The site on this DUF2703 domain-containing protein from a Deltaproteobacteria bacterium poses a problem of mixed chemistry: hydrophobic side chains that favor burial lie among acidic groups and backbone atoms that need water or polar partners. The binder is a nanobody, numbered sequentially along its chain. All structures and outcomes here are computed predictions, and none comes from an experiment.

Target: MRKILVEYLRLEKEGNTCSRCASSEDVVKRVVREFSEENPGVEIELKEIPLDEKRIGESNTLRINGKDIKEILKTGEEIKTLCVSGCDMIGGTMYCNSFVYKGKVVDSLPEEMLREALRLVIDKA

Starting nanobody: QVQLVESGGGLVQAGGSLRLSCVVSGSISSYYDNGWYRQAPGKQRELVAAISFNGEKYYVDSVKGRFTISKDNAKKTVYLQMNSLKPEDTADYFCNLHPVIGRPGEVWGQGTQVTVSS

In silico complex, binder last:
């Protein structure tokens, strides 16, 4: 049985998160379930980690076995963008993580990006 | 060497309108977030409006419905349309830029004065 840890970090305030984080989290939950079903012998543990306002800069972060998805896919530097729904939540400027996938900057985690990263992790064995 | 130059400030009567412009010059990608801030005499600089690289907009409560932020990527210009101006909107207005790709940090303009007479 191959064990994989997936961690998703996002700002949480009063039970809510920003819209990009909510969208990314929905993708993560779905892909983890589907990938496990498609790959018998792989067990994926998903940890959804709430962050407070002191850790805003880590919001919308995905790690697989402790390694950031951007490192696994070799997609380059850390990218942060203005998170408008997060600004509404905290009453101020909020920048949180974004993704670069296939040459485009996107706010929410693409499903295909996560699937590619998981495949690379299991193929490494 | 990214520079920001604000313009469009001036004196206007209460209830009037002004349009501020912020021209971005220098070598920069098209991926950046922008904000407009203001600073009244004796007060700290405060956020007024922000626009993300993908066009999402944020406004502080005191200007919602009156101010509109926009940008024209072809002209590398960020705008703040200010309608229904009030004396409490009197301040120096500054634009900023936060690059999405790369790490130069925030860049600020020198500001443009807006004075709203009663």
């Amino acid at each position: 049985m191959r064990k994989i840890l997936v961690e998703y970090l996002r700002l949480e305030k009063e039970g809510n998160t920003c819209s990009r984080c909510a969208s990314s989290e929905d993708v993560v939950k779905r892909v983890v379930r589907e990938f496990s079903e498609e790959n018998p012998g792989v067990e994926i543990e998903l940890k959804e980690i709430p962050l407070d306002e002191k850790r805003i800069g880590e919001s919308n972060t995905l790690r697989i076995n402790g390694k950031d998805i951007k490192e696994i896919l070799k997609t380059g530097e850390e990218i942060k963008t203005l998170c408008v729904s997060g600004c509404d939540m905290i009453g101020g400027t909020m920048y949180c993580n974004s993704f670069v996938y296939k040459g485009k900057v996107v706010d929410s985690l693409p499903e295909e990006m996560l699937r590619e990263a998981l495949r690379l992790v299991i193929d490494k064995a | 060497q990214v520079q920001l130059v604000e313009s469009g400030g001036g004196l206007v009567q209460a209830g009037g309108s002004l349009r501020l412009s912020c021209v971005v010059s220098g070598s920069i990608s098209s991926y950046y977030d922008n904000g407009w801030y203001r600073q009244a005499p004796g007060k700290q600089r405060e956020l007024v409006a922000a626009i993300s690289f993908n066009g999402e907009k944020y406004y502080v409560d005191s200007v919602k419905g009156r101010f509109t932020i926009s940008k024209d990527n072809a002209k590398k210009t960020v705008y703040l349309q200010m309608n229904s101006l009030k004396p409490e909107d009197t301040a120096d207005y500054f634009c900023n830029l936060h690059p999405v790709i790369g790490r130069p940090g925030e860049v600020w303009g020198q500001g443009t004065q807006v004075t709203v007479s009663s």

Each round mutates the current lead, initially this starting design. Mutated residues are always the nanobody's, and the residues they touch are the target's.

## Round 1

Tyrosines replace CDR2's Phe53, which lies against Thr81, Val105 and Asp107, and Asn54, which hydrogen-bonds to Asp107. The pair is predicted to be harmful. No reliable binding geometry emerges; two adjacent rings may crowd the site.

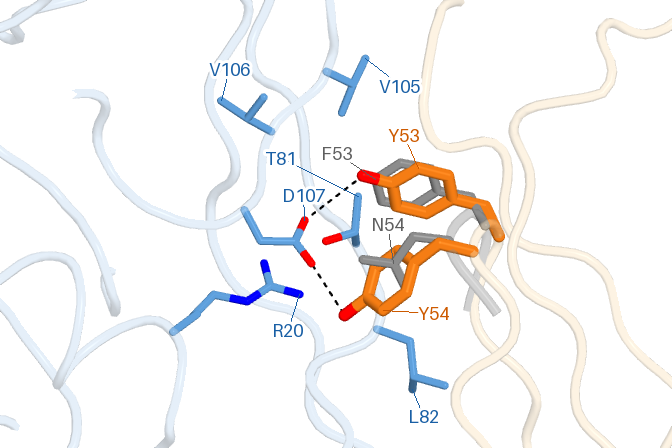
Tyrosines at 53 and 54 near Thr81, Val105 and Asp107, with old side chains gray, new ones orange and target residues blue. Dashes in these pictures mark polar contacts in a single prediction; a bond that most other predictions lack is treated as absent in the text.

## Round 2

CDR2 receives phenylalanine in place of Ile51, which grazes Leu82, and proline in place of Tyr58, which covers Cys87 and Asp88. The modelled interaction gets weaker. Docking becomes uncertain, perhaps because proline removes a broad contact and constrains the backbone.

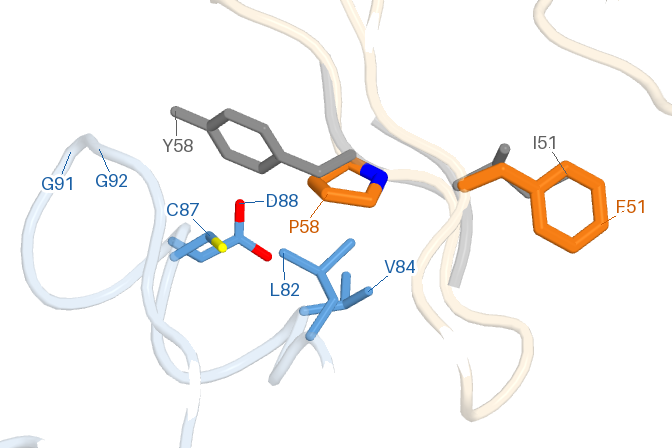
Phe51 and Pro58 overlaid on the earlier pose, near Leu82, Cys87 and Asp88.

## Round 3

Isoleucine replaces Ser52, a CDR2 contact with Leu82, and aspartate replaces Tyr58, beside Cys87 and Asp88. The prediction is that they do harm. The complex is poorly defined; repulsion from Asp88 or crowding at Leu82 could be responsible.

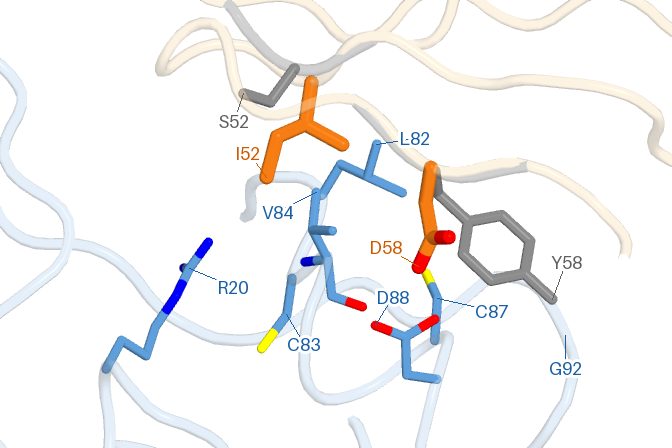
Ile52 and Asp58 overlaid on the earlier pose, near Leu82, Cys87 and Asp88.

## Round 4

Phenylalanines replace Tyr58, on Cys87 and Asp88, and CDR3's His98, on Tyr95. Leucine replaces Val100, which touches Thr81. Together they weaken the modelled interaction. No dependable pose remains, suggesting that added hydrophobicity cannot substitute for shape or polar groups.

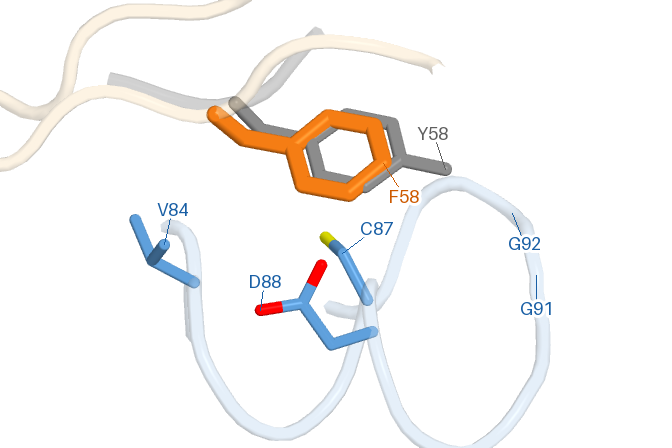
Phe58 with target Val84, Cys87 and Asp88.

## Round 5

CDR3 takes arginine in place of Pro99, which has no lasting contact, and isoleucine in place of Val100, on Thr81. The pair is predicted to be harmless but brings no gain. Arg99 finds no steady partner, Ile100 additionally reaches Ile79 and Val105, and Tyr58 picks up Val84. More contact need not mean a better fit, and the starting design remains the current lead.

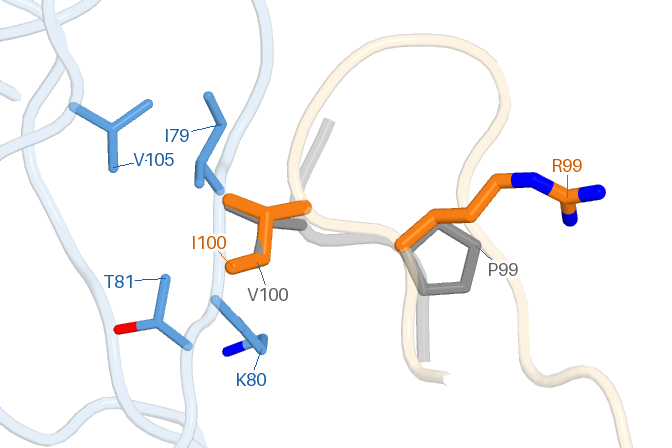
Arg99 and Ile100 with target Ile79, Thr81 and Val105.

## Round 6

Tyrosine replaces Phe53, against Thr81, Val105 and Asp107, while asparagine replaces CDR3's Ile101, against Ile79 and Val105. The modelled interaction gets much stronger, and this variant becomes the current lead.

Tyr53 keeps the ring's packing and adds a hydrogen bond to Asp107. Asn101 only brushes Glu77, Glu78 and Ile79, but neighboring Val100 now meets Ile79 and forms a backbone-to-backbone hydrogen bond with Lys80. The hydroxyl suits a hydrophobic patch with an acidic edge, and losing isoleucine may let CDR3 settle closer. Either could matter.

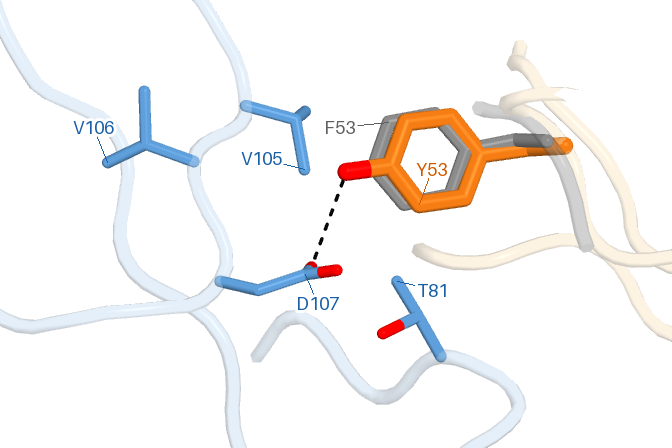
Tyr53 with target Thr81, Val105 and Asp107.

## Round 7

Glutamine replaces CDR2's Glu56, which touches Val84 and sits near the like-charged Asp107. Lysine replaces His98, on Tyr95. These mutations are predicted to be harmful. Gln56 keeps Val84 and hydrogen-bonds to Asp107, and Lys98 still meets Tyr95, but the nanobody's Ala50 loses Leu82. These mostly reasonable contacts do not clearly explain the decline.

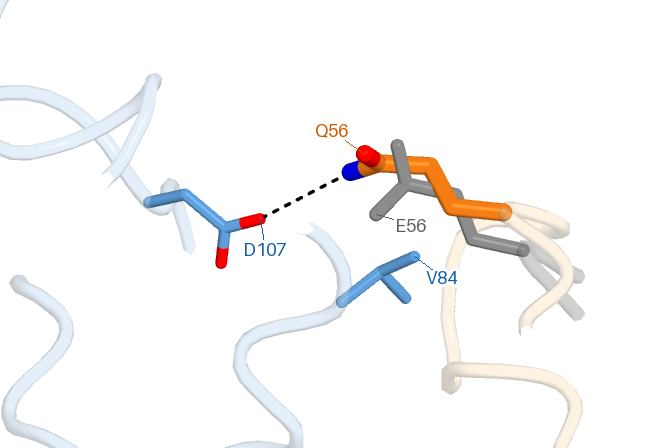
Gln56 with target Val84 and Asp107.

## Round 8

Isoleucine replaces Ser52, on Leu82; arginine replaces Tyr58, now spanning Val84, Cys87 and Asp88; and asparagine replaces CDR3's Arg103, salt-bridged to Glu77. The modelled interaction gets far weaker. The nanobody has no convincing placement, so any attraction between Arg58 and Asp88 apparently fails to offset the other changes.

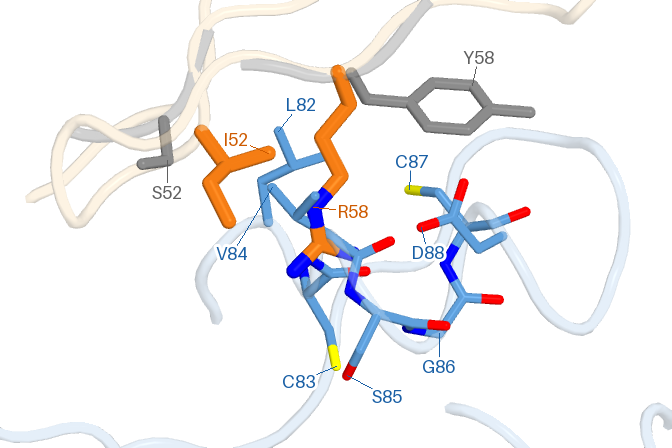
Ile52 and Arg58 overlaid on the earlier pose, near Leu82, Val84 and Asp88.

## Round 9

Asparagine goes in place of Ser52, on Leu82, and phenylalanine in place of Tyr53, the hydrogen-bond partner of Asp107. The predicted effect is harmful. Asn52 touches Leu82 and bonds to its backbone, but Phe53 keeps only Thr81 and Val105, and Ala50 loses Leu82. This supports a role for the tyrosine hydroxyl without isolating it.

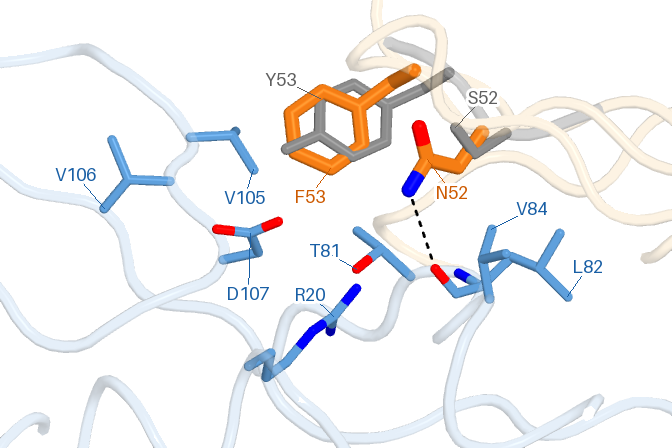
Asn52 and Phe53 with target Leu82, Val105 and Asp107.

## Round 10

Glutamate replaces Tyr58, over Val84, Cys87 and Asp88, and phenylalanine replaces Arg103, paired with Glu77. The modelled interaction weakens sharply. No trustworthy pose results, plausibly because an acid now approaches Asp88 where a ring once packed.

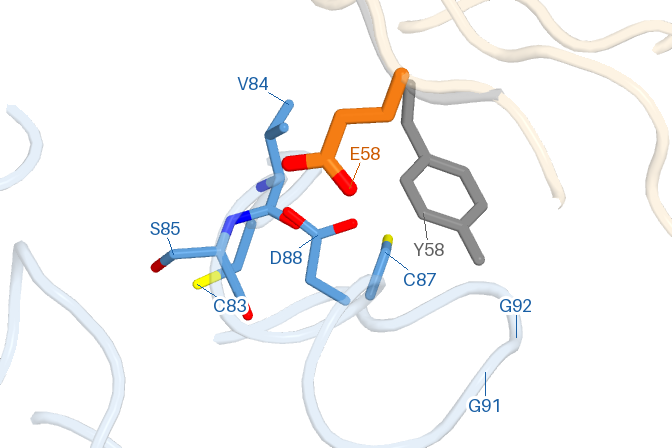
Glu58 overlaid on the earlier pose, near Val84, Cys87 and Asp88.

## Round 11

Leucine replaces Tyr53, on Thr81, Val105 and Asp107, and lysine replaces Tyr58, on Val84, Cys87 and Asp88. The combination is predicted to be very harmful. The binding geometry is unresolved, probably because neither replacement reproduces a flat aromatic face.

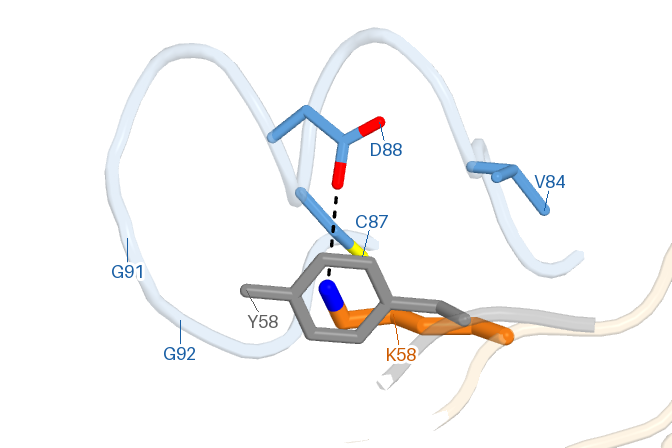
Lys58 with target Val84, Cys87 and Asp88.

## Round 12

This round puts tryptophan in place of CDR1's Tyr31, which touches Val105, and threonine in place of Ser52, which touches Leu82. The pair is predicted to be helpful and carries forward into the current lead.

Thr52 stays on Leu82, while Trp31 has no steady contact. Framework Lys64 gains a salt bridge to Asp88, although Asp33 loses Thr81 and Tyr95, and Ala50 loses Leu82. Threonine's methyl may improve packing while preserving the hydroxyl, but the source of the gain is uncertain.

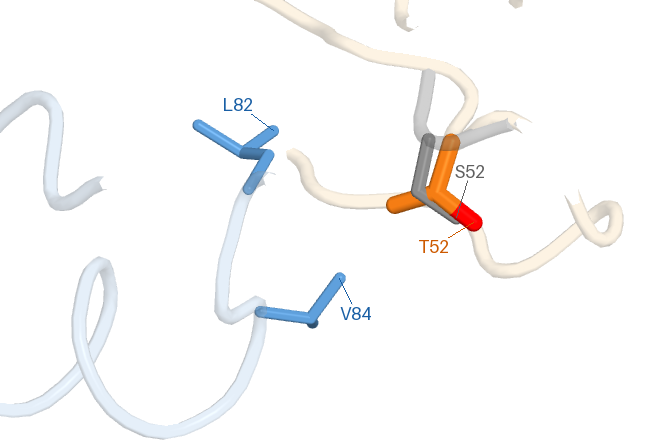
Thr52 with target Leu82 and Val84.

## Round 13

Isoleucine replaces Thr52, on Leu82, and threonine replaces Val100, which rests on Ile79 and Thr81 and bonds to the Lys80 backbone. The modelled interaction becomes much weaker. As with every Ile52 variant so far, no clear pose forms. Position 52 may lack room, though a hydroxyl beside Ile79 could also be costly.

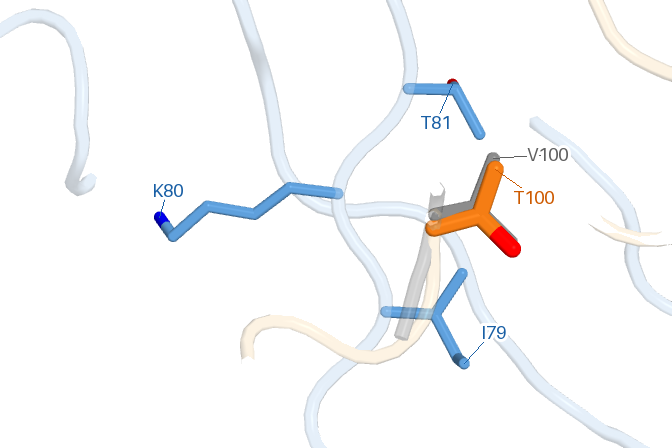
Thr100 with target Ile79, Lys80 and Thr81.

## Round 14

Glutamate replaces CDR1's Asp33, which touches Leu82 and hydrogen-bonds to its backbone. Isoleucine replaces Asn54, now only skimming Asp107. Considerable harm is predicted.

Glu33 keeps the backbone bond and reaches Thr81, while Ile54 presses against Asp107. Trp31 gains Ile79, and Leu47 and Tyr58 gain Leu82, but framework Tyr37 and Leu47 lose Thr93, and Tyr53 loses Thr81. Shielding a carboxylate with hydrocarbon may be expensive and shift the interface.

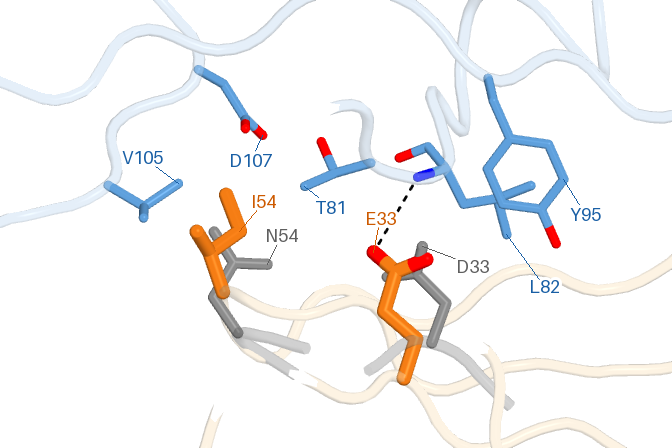
Glu33 and Ile54 with target Thr81, Leu82 and Asp107.

## Round 15

Phenylalanines replace Asp33, bonded to the Leu82 backbone, and Val100, which lies along Ile79, Lys80 and Thr81. Lysine replaces Arg103, the partner of Glu77. The modelled interaction is greatly weakened. No credible complex emerges; both rings may obstruct the target strand, and phenylalanine cannot supply aspartate's side-chain hydrogen bond.

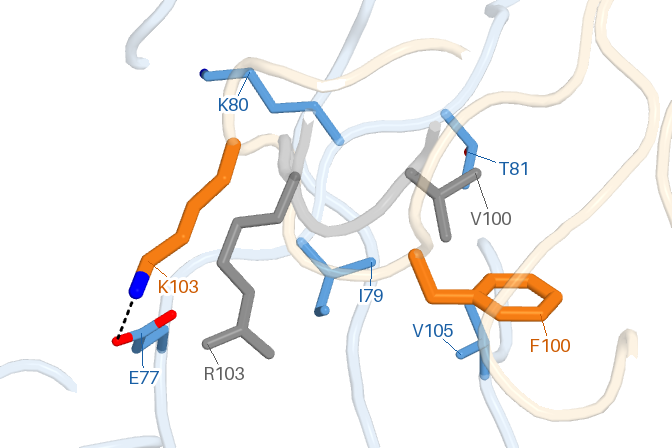
Phe100 and Lys103 with target Glu77, Ile79, Lys80 and Thr81.

## Round 16

Glutamate replaces Asp33, on Leu82 and its backbone; phenylalanine replaces CDR2's Tyr59, which grazes Asp88; and tyrosine replaces Arg103, salt-bridged to Glu77. The modelled interaction gets stronger, and all three mutations are kept.

Glu33 touches Thr81 and Leu82 and retains the backbone bond. Phe59 remains marginal, and Tyr103 has no stable partner. Tyr53 and His98 gain hydrogen bonds to the backbones of Val105 and Lys80, respectively, and Leu47 meets Leu82. Lost are Tyr58's packing on Asp88, His98's packing on Lys80 and nanobody Glu106's bond to Tyr95.

Glutamate's reach may help, though it is not tested alone. Its presence here points to Ile54 as the likelier problem in round 14, and the Glu77 salt bridge appears dispensable.

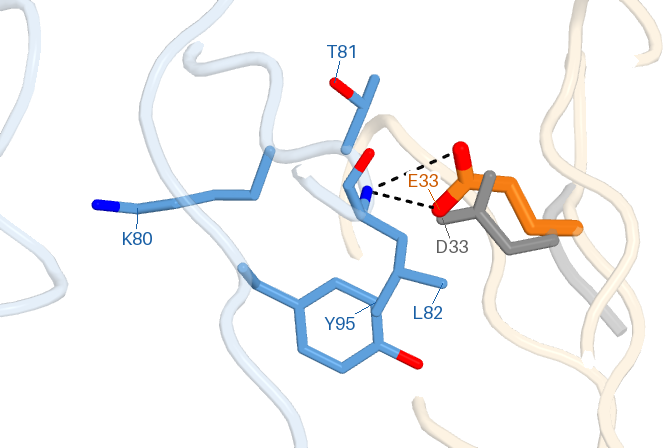
Glu33 with target Lys80, Thr81, Leu82 and Tyr95.

## What the predictions favor

The best design combines the mutations of rounds 6, 12 and 16. It has a confidently modelled interface and is predicted to bind far better than the start.

Final nanobody: QVQLVESGGGLVQAGGSLRLSCVVSGSISSWYENGWYRQAPGKQRELVAAITYNGEKYFVDSVKGRFTISKDNAKKTVYLQMNSLKPEDTADYFCNLHPVNGYPGEVWGQGTQVTVSS

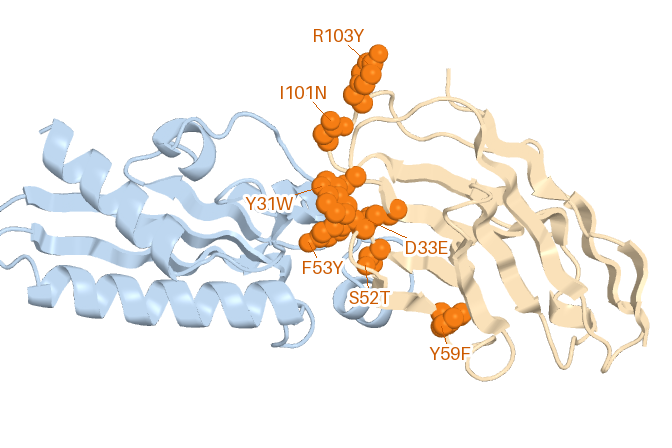
The final complex, with target pale blue, nanobody pale orange and side chains that differ from the start as orange spheres.

The predictions favor close packing and backbone hydrogen bonds along the target's Ile79 to Leu82 segment. On the nanobody, that means an acid at 33, a small hydroxyl-bearing residue at 52, histidine at 98 and a compact hydrophobic residue such as valine at 100.

Tyrosines flank this core: Tyr53 covers Thr81 and Val105 while bonding to Asp107, and Tyr58 covers Val84 and Cys87. Trp31 ultimately touches Val105, framework Tyr37 and Leu47 hold Thr93, and Lys64 pairs with Asp88.

The predictions discourage replacing Tyr58, putting isoleucine at 52, adding bulk at 54 beside Asp107, and forcing rings into 33 or 100. Because every mutation is tested in company, these preferences remain inferences.